Student: The target is an XRE family transcriptional regulator from Empedobacter, possibly just one domain of it: MNHIKILYQKSGCKTIKEFSELVDVPKRTIEDYLYKENKLPLHIFIKVCTAIGIDFESWFNEQIKQ

The starting binder is an antibody Fv: VH: EVQLLESGGGLVQPGGSLRLSCAASGFTLSDYYMAWVRQAPGKGLEWVSLLTDEDDNSYYADSVKGRFTISRDNSKNTLFLQMNRLRVEDTAVYFCVRHSYGMLWVMDLWGRGTLVTVSS VL: DIQMTQSPSTLSASVGDRVTMTCRASQTVYKDLAWYQQKPGKAPKLLIYQASKLASGIPSRFSGSGSGTEFTLTISSLQPDDVATYYCQQYLTRFTFGLGTKVEIK

Co-folded model of the target and the binder:
């Protein structure tokens, strides 16, 4: 359930560089989560949700329904 | 005109090496994520490698990891795929591919392909 | 690994027929699904992205639908120019292609 790409899409950022700056996560780290089969750590997931104004609990529940 | 042109394919023995080139025209390579996709004769498509934009982050399919290296020369606007320790199953047409940000990294521009044949 | 399964593997239809082919993902890819057309000896060409959005220059007889794990490509009225192999591709995490559906004219 690594969905960093979906959070990027919802952020409205035009580039990964812009997203990286918005959520305060290094660009290489974001790219590693996109293209290595690394699980997104919960603390990074929460940090990203907080930065872009998404409620983590609501997000998680919505993703389960899909 | 926006296009990609691959070269460097050919016949090679198992265990050998080849270097593929992809010349880009009409756009700057380092502004885009670039990829290699291959197609074995009569088979489907397989993603091989990705190189990110301005920085040199590279990612590989498990089938080629440790053997293939993707790189870019910005002064020549050219993408490369260094293929080492080639195997018969690496035989394919290799396509150079551009990803579009505006379409959420869909592969929107493909080169014509270059054939790599690995045969003893 | 997200695996993509296409069906049917080969489809024969007459000019003017409505043609439908499917693509199933082994886990949800949301709407990160593309369709490509490949004619013999040519590179693939993008048809559909985001499951249902038509790429630039693609005729309106092509349409895509679906989300999650089940996706459909439809050609509303098959033309001779549509003889090709069609591939679906997920791009949610890395990139995985289906094995293709070959479309033929009877």
């Amino acid at each position: 359930m690594n969905h960093i790409k979906i959070l990027y899409q919802k952020s409205g950022c035009k580039t990964i560089k812009e997203f990286s700056e918005l959520v305060d996560v290094p660009k290489r780290t974001i790219e590693d989560y996109l293209y290595k089969e690394n699980k997104l750590p919960l603390h990074i997931f929460i940090k990203v949700c907080t930065a872009i104004g998404i409620d983590f609990e609501s997000w998680f529940n919505e993703q389960i329904k899909q | 005109e926006v296009q990609l042109l691959e070269s460097g394919g050919g016949l090679v023995q198992p265990g050998g090496s080849l270097r593929l080139s992809c010349a880009a025209s009409g756009f700057t390579l380092s502004d885009y994520y670039m990829a290699w996709v291959r197609q074995a004769p009569g088979k489907g498509l397989e993603w091989v490698s990705l190189l990110t934009d301005e920085d040199d982050n590279s990612y590989y399919a498990d089938s080629v990891k440790g053997r293939f290296t993707i790189s870019r020369d910005n002064s020549k606007n050219t993408l490369f795929l260094q293929m080492n320790r080639l195997r018969v199953e690496d035989t394919a047409v290799y396509f150079c591919v551009r990803h579009s940000y505006g379409m959420l990294w869909v592969m929107d521009l493909w080169g014509r392909g270059t054939l790599v044949t690995v045969s003893s | 690994d997200i695996q993509m399964t296409q069906s049917p593997s080969t489809l024969s239809a007459s000019v003017g027929d409505r043609v439908t082919m499917t693509c199933r993902a082994s886990q949800t890819v949301y709407k990160d699904l593309a369709w490509y057309q490949q004619k013999p000896g040519k590179a693939p060409k993008l048809l559909i992205y985001q499951a249902s959005k038509l790429a630039s220059g693609i005729p309106s007889r092509f349409s895509g639908s679906g989300s999650g794990t089940e996706f459909t490509l439809t050609i509303s009225s098959l033309q001779p120019d549509d003889v090709a192999t069609y591939y679906c591709q997920q791009y949610l995490t890395r990139f995985t292609f289906g094995l293709g559906t070959k479309v033929e004219i009877k």

Where do they meet?

Tutor: On a largely helical surface of the target that includes Lys5 to Gln9, Ile16, and Lys27 to Glu37. HC and LC mark the antibody's heavy and light chains, each numbered sequentially, and unmarked residues are the target's. All structures, and all verdicts on whether binding rises, falls or holds, are computed rather than measured. Each candidate is compared with the template, the best design so far.

Student: Take HC Y59I with LC Y30W+L92T. HC Tyr59 lies against Glu31, Asp32, Tyr35 and Lys36 and hydrogen-bonds to Asp32. LC Tyr30 touches Ile6 and bonds to Gln63, while LC Leu92 grazes Lys5 and Ile6. What happens?

Tutor: The candidate ranks lower. LC Trp30 spreads onto Met1 and Gln66, and the LC Thr92 backbone bonds to Asn2, but HC Ile59 keeps only Tyr35 and Lys36. Losing the tyrosine's hold on Asp32 may outweigh the gains.

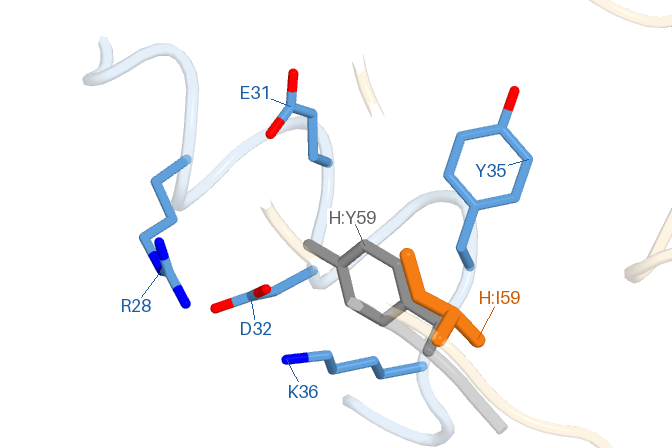
HC Y59I near Asp32 and Tyr35, with the old side chain gray, the new one orange and target residues blue. Dashes in these pictures mark polar contacts in a single prediction; the description keeps to bonds found in a majority of the models.

Student: What about HC Y101E with LC Y30L? HC Tyr101 only brushes Lys14 and Thr15, and LC Tyr30 meets Ile6 and Gln63.

Tutor: Predicted affinity increases, making this the template. LC Leu30 keeps Ile6 without the Gln63 bond, and HC Glu101 remains a light contact. An acid may suit the neighborhood of Lys14, but the contacts offer no clear explanation.

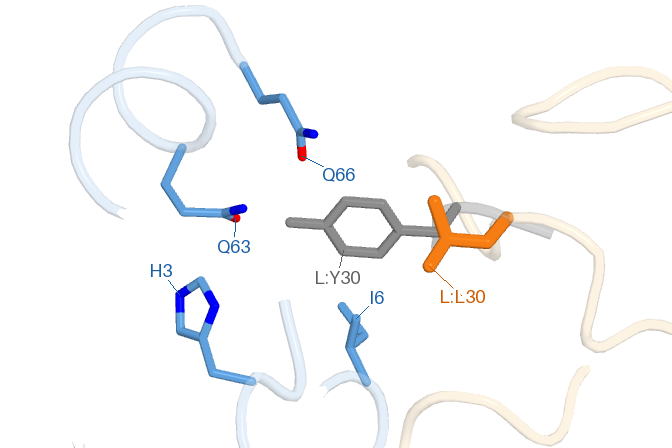
LC Y30L beside Ile6 and Gln63.

Student: Next is HC D55S+Y59F with LC Y91R+F95W. HC Asp55 forms a salt bridge with Lys27, and HC Tyr59 bonds to Asp32. The LC Tyr91 backbone bonds to Lys5, and LC Phe95 rests on Tyr35.

Tutor: This scores below the template. Both LC contacts survive, and HC Ser55 hydrogen-bonds to Lys27, Arg28 and Glu31. HC Phe59 covers the same surface but, lacking a hydroxyl, loses the Asp32 bonds. That could be the cost, as could placing LC Arg91 near the positive Lys5.

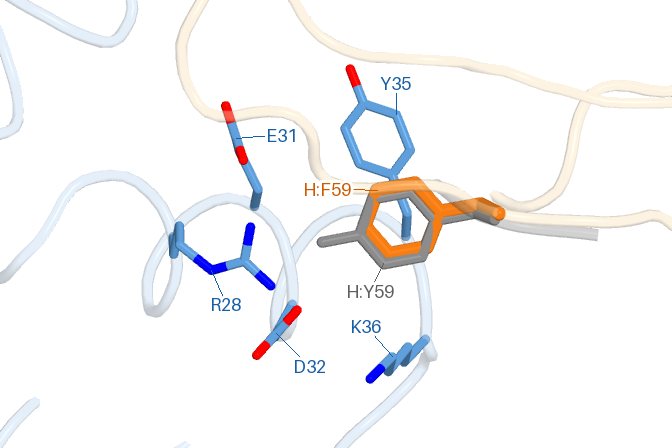
HC Y59F among Glu31, Asp32, Tyr35 and Lys36.

Student: And HC D55Q+W105E? HC Asp55 pairs with Lys27, and HC Trp105 sits against Lys5, Tyr8 and Ile16.

Tutor: They rank about level, so the template stays. HC Gln55 gives up its salt bridge, while HC Glu105 forms one with Lys5 and bonds to Tyr35. The changes may offset each other.

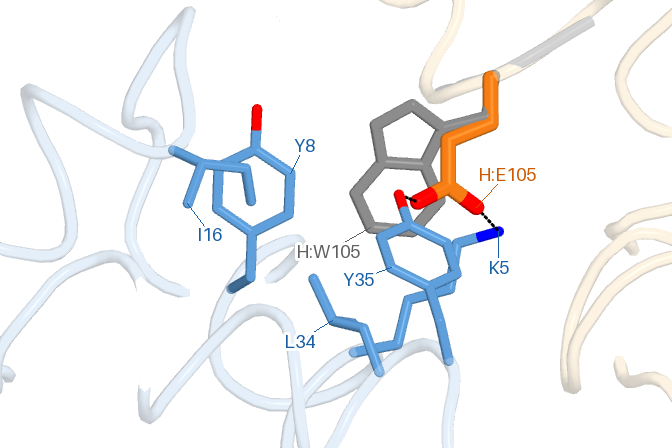
HC W105E near Lys5, Tyr8, Ile16 and Tyr35.

Student: How does HC D56W+N57I+Y59V+E101Y fare? HC Asp56 has no steady partner, HC Asn57 bonds to Arg28, HC Tyr59 holds Asp32, and HC Glu101 skims Lys14 and Thr15.

Tutor: It ranks far lower, with no reliable binding arrangement to inspect. Replacing two hydrogen-bonding side chains with hydrocarbons plausibly suits this charged helix poorly.

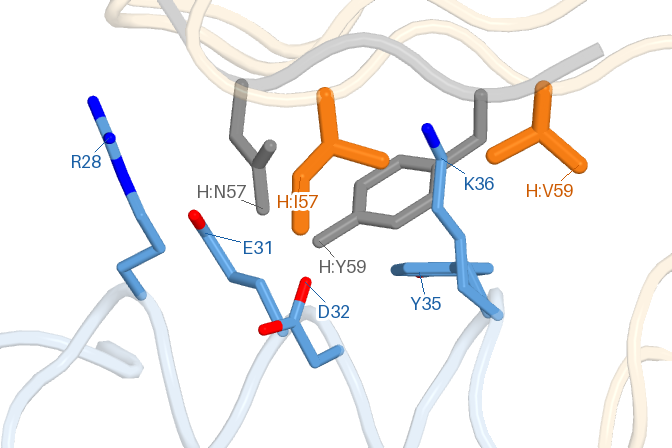
HC N57I+Y59V with Arg28, Asp32 and Tyr35.

Student: Consider HC S58A+W105L with LC K31N. Only HC Trp105 has steady contacts, with Lys5, Tyr8 and Ile16.

Tutor: It outperforms the template in silico and replaces it. HC Leu105 just grazes Ile16 and Tyr35, the other two still have no steady partners, and LC Leu92 now leans on Lys5. Less bulk may let neighbors settle, or removing a positive charge may help against this lysine-rich target.

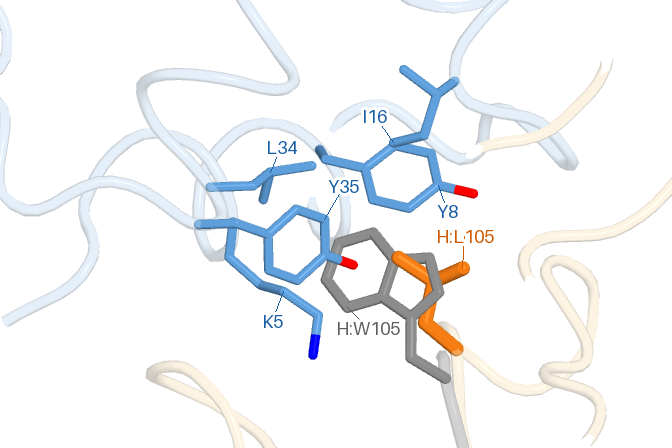
HC W105L near Lys5, Tyr8, Ile16 and Tyr35.

Student: Then HC T52A+L104F? HC Thr52 touches Glu31. HC Leu104 contacts Tyr8 and Gln9, with a backbone bond to Lys5.

Tutor: Predicted affinity is essentially unchanged, and neither is kept. HC Ala52 nearly loses Glu31, and HC Phe104 retains Lys5 and Gln9 but not Tyr8. New contacts elsewhere, including HC Tyr33 on Ile16, may compensate.

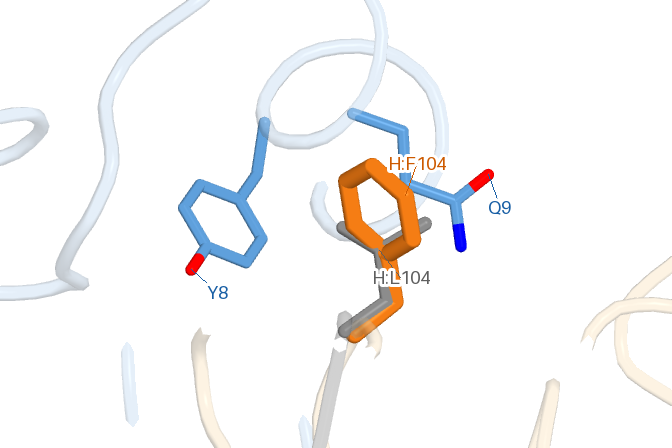
HC L104F beside Tyr8 and Gln9.

Student: What of HC Y33F+T52N? Both original residues touch Glu31, and HC Tyr33 also bonds to it and lies against Tyr35.

Tutor: The pair is expected to hurt. HC Phe33 reaches Ile16 but loses Tyr35 and the Glu31 bond. HC Asn52 supplies its own bond to Glu31, yet the HC Asp55 bridge to Lys27 disappears. The replacement bond apparently cannot cover those losses.

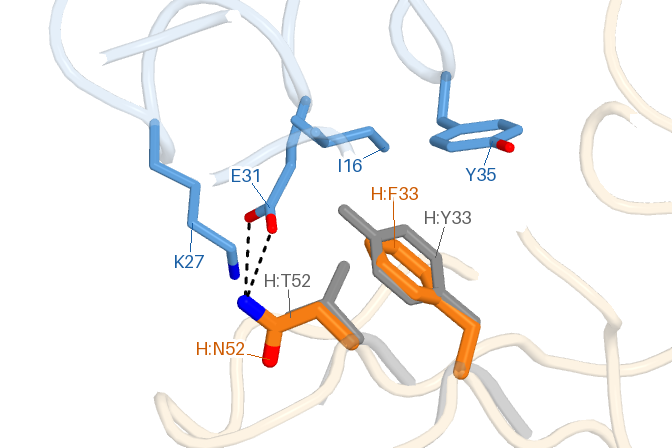
HC Y33F+T52N with Ile16, Lys27, Glu31 and Tyr35.

Student: Now HC E54Y+Y59R+E101K+L105I. HC Glu54 brushes Lys17, HC Tyr59 holds Asp32, and HC Leu105 grazes Ile16 and Tyr35. In this template, HC Glu101 touches Thr15 and bonds to the Ile16 backbone.

Tutor: Predicted affinity decreases sharply, and the complex is too uncertain for reading contacts. Removing two acids and adding two bases may repel the target's lysines, and HC Tyr59 is gone too.

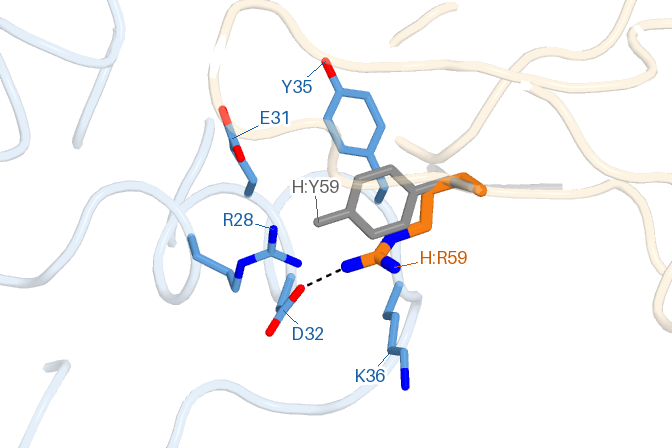
HC Y59R with Asp32, Tyr35 and Lys36.

Student: How about HC Y33I+D55S with LC L92A? HC Tyr33 engages Glu31 and Tyr35, HC Asp55 pairs with Lys27, and LC Leu92 touches Lys5 while its backbone bonds to Asn2.

Tutor: It scores far below the template. HC Ile33 and LC Ala92 hardly reach the target, and HC Ser55 trades Lys27 for a bond to Glu31. Smaller side chains probably loosen several parts of the interface at once.

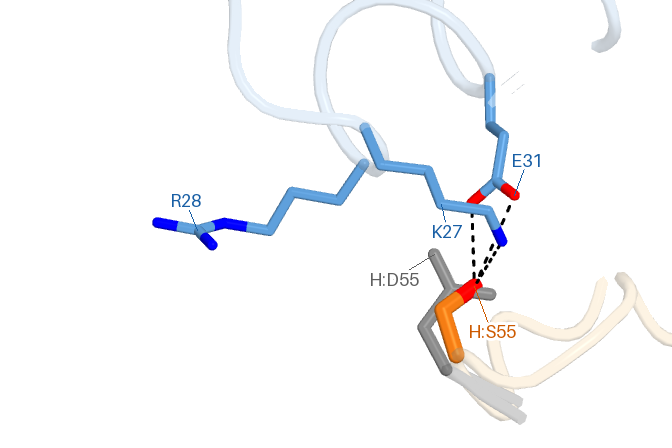
HC D55S near Lys27, Arg28 and Glu31.

Student: And LC T28W+L92F? LC Thr28 touches Met1, and LC Leu92 meets Asn2 and Lys5.

Tutor: This underperforms in silico. Both rings add contact with Ile6, but HC Glu101 loses Thr15 and Ile16, and HC Leu104 loses its Lys5 bond. Bulk at this edge may shift the heavy chain's CDR3 loop out of position.

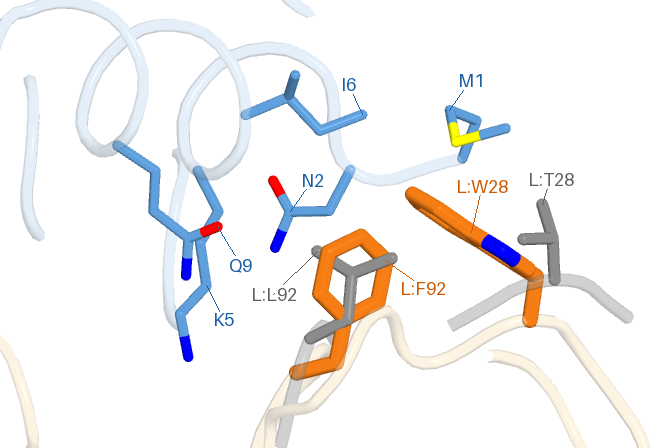
LC T28W+L92F by Met1, Asn2, Lys5 and Ile6.

Student: What does HC N57R with LC K53N do? HC Asn57 bonds to Arg28 and Glu31, while LC Lys53 has no steady contact.

Tutor: It ranks lower. HC Arg57 gains a salt bridge to Asp32 but loses both hydrogen bonds and approaches the like-charged Lys36. LC Asn53 stays out of contact. A neutral amide probably fits these mixed charges better.

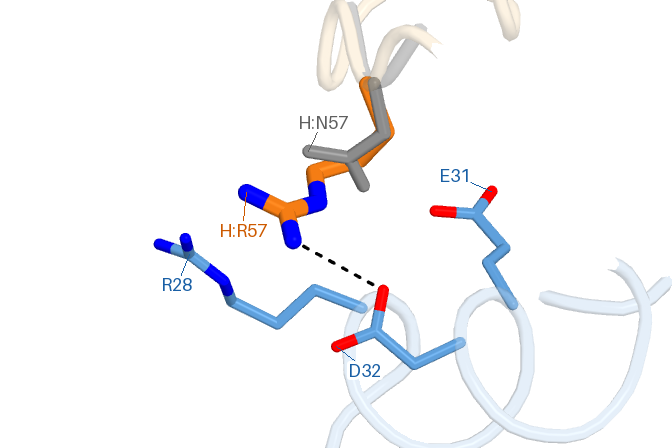
HC N57R with Arg28, Glu31 and Asp32.

Student: Take HC L50F+D53T+Y59F. HC Leu50 rests on Tyr35, HC Asp53 forms a salt bridge with Lys27, and HC Tyr59 bonds to Asp32.

Tutor: A large decrease in affinity is predicted. HC Phe50 keeps Tyr35, but HC Thr53 offers Lys27 only a hydrogen bond, and HC Phe59 loses its Asp32 bonds. The weakened polar pairings are a likely cause.

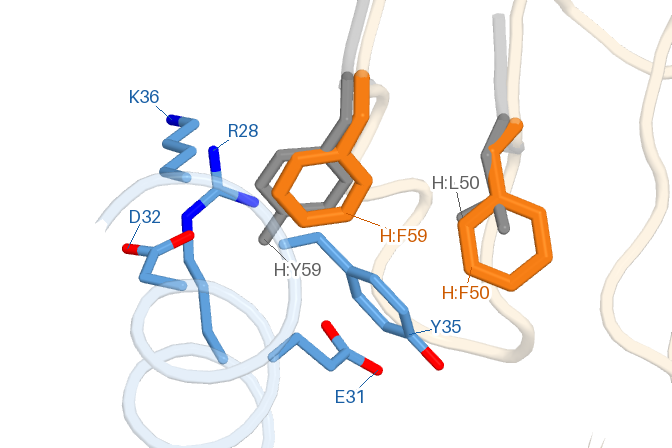
HC L50F+Y59F near Glu31, Asp32 and Tyr35.

Student: What about HC D53L+Y59F with LC T93I+F95T? HC Asp53 and HC Tyr59 hold Lys27 and Asp32 respectively, LC Thr93 skims Asn2, and LC Phe95 lies on Tyr35.

Tutor: The candidate ranks far lower and yields no dependable complex. Removing an acid, a hydroxyl and a ring together may leave too little to hold that helix.

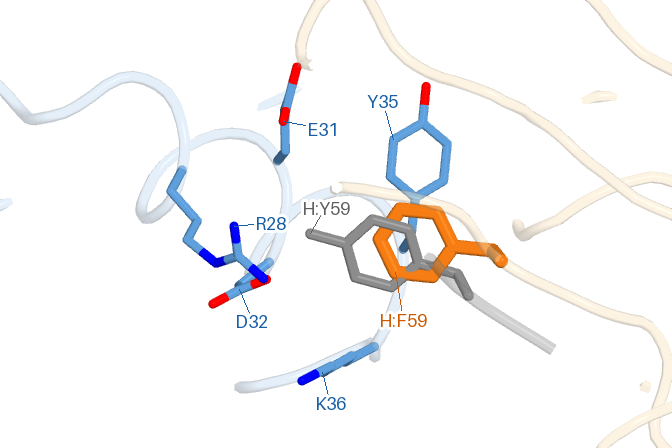
HC Y59F with Asp32 and Tyr35.

Student: Next, HC D55S+N57Y+E101D with LC L30Y. HC Asp55 pairs with Lys27, HC Asn57 bonds to Arg28 and Glu31, HC Glu101 meets Thr15 and Ile16, and LC Leu30 touches Ile6.

Tutor: These are expected to hurt considerably. LC Tyr30 regains the Gln63 bond, but HC Ser55 loses the salt bridge and HC Tyr57 merely rests on Arg28. HC Asp101 keeps its charge yet seems too short to reach the Ile16 backbone.

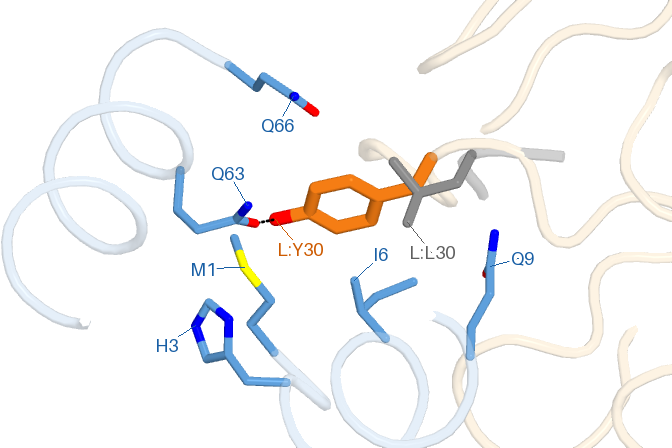
LC L30Y beside Ile6, Gln63 and Gln66.

Student: And HC T52A+G102S+L104F with LC L30I? HC Thr52 touches Glu31, HC Gly102 brushes Lys14, HC Leu104 meets Lys5, Tyr8 and Gln9, and LC Leu30 touches Ile6.

Tutor: It scores above the template and takes its place. The mutated residues gain little directly, but HC Tyr33 and HC Leu105 settle on Ile16, and LC Leu92 on Asn2. Since HC T52A+L104F alone is neutral, HC G102S or LC L30I probably contributes, perhaps by adjusting loop shape.

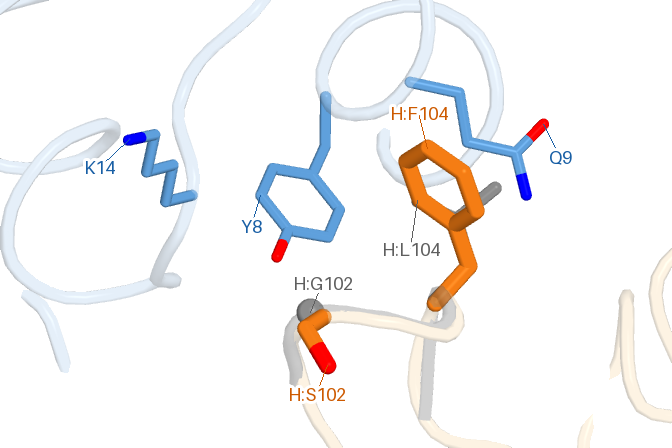
HC G102S+L104F near Tyr8, Gln9 and Lys14.

Student: How does HC D53W+E101G with LC Y91F compare? HC Asp53 pairs with Lys27, HC Glu101 meets Thr15 and Ile16, and the LC Tyr91 backbone bonds to Lys5.

Tutor: It underperforms badly in silico. LC Phe91 keeps its bond. HC Trp53 lies against Lys17 and Lys27 without a salt bridge, HC Gly101 barely reaches the target, and HC Phe104 loses Lys5 and Gln9. Added surface apparently cannot replace the two acids.

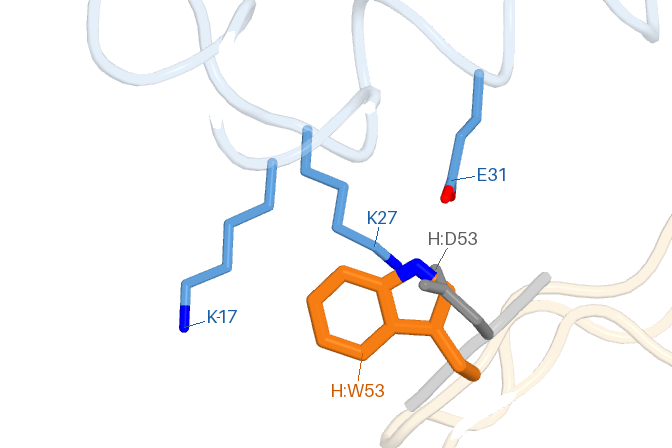
HC D53W with Lys17, Lys27 and Glu31.

Student: What of HC L50W+Y59G+E101T? HC Leu50 touches Tyr35, HC Tyr59 spans Glu31, Asp32, Tyr35 and Lys36, and HC Glu101 meets Thr15 and Ile16.

Tutor: Predicted affinity decreases steeply. HC Trp50 retains Tyr35, but HC Gly59 has no steady contact and HC Thr101 only skims Tyr8 and Lys14. Those two losses probably dominate.

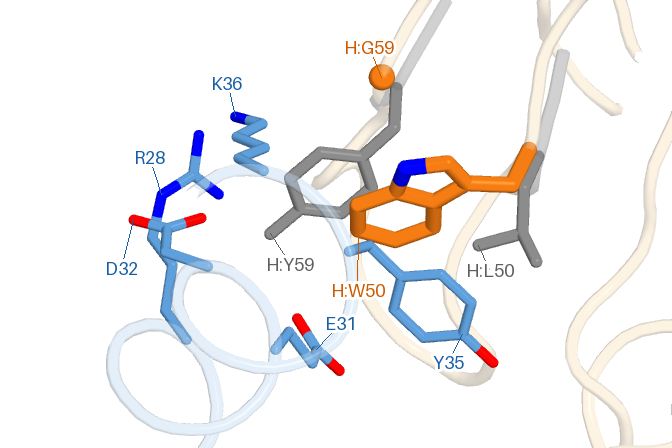
HC L50W+Y59G near Asp32, Tyr35 and Lys36.

Student: Which design is best overall?

Tutor: The template carrying HC T52A+S58A+Y101E+G102S+L104F+W105L and LC Y30I+K31N. It ranks far higher than the start, and its interface is confidently predicted: VH: EVQLLESGGGLVQPGGSLRLSCAASGFTLSDYYMAWVRQAPGKGLEWVSLLADEDDNAYYADSVKGRFTISRDNSKNTLFLQMNRLRVEDTAVYFCVRHSESMFLVMDLWGRGTLVTVSS VL: DIQMTQSPSTLSASVGDRVTMTCRASQTVINDLAWYQQKPGKAPKLLIYQASKLASGIPSRFSGSGSGTEFTLTISSLQPDDVATYYCQQYLTRFTFGLGTKVEIK

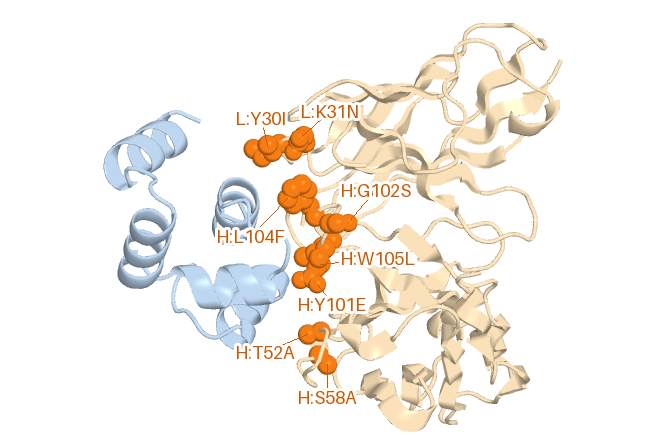
The final complex, with the target pale blue, the binder pale orange and side chains differing from the start as orange spheres.

Student: So what does this target want?

Tutor: Mutations come in groups, so individual credit is inferred. Along the Lys27 to Lys36 stretch, the predictions favor HC Tyr33 and HC Tyr59, whose rings pack while their hydroxyls bond to Glu31 and Asp32. Every candidate replacing either ranks lower. They also favor neutral HC Asn57 between Arg28 and Glu31, and HC Asp53 facing Lys27, with HC Asp55 a less certain requirement. HC Leu50 and LC Phe95 provide nonpolar cover for Tyr35.

Elsewhere, they favor the reach of HC Glu101 toward the Ile16 backbone, and moderate aliphatic side chains at HC 105, LC 30 and LC 92, against Ile16, Ile6 and Lys5 respectively. Lys5 also pairs with LC Asp32, a residue never varied, and bonds to the backbones of HC Phe104 and LC Tyr91. The predictions argue against adding positive charge near the target's lysines, and against large rings that gain contact at the expense of established polar bonds.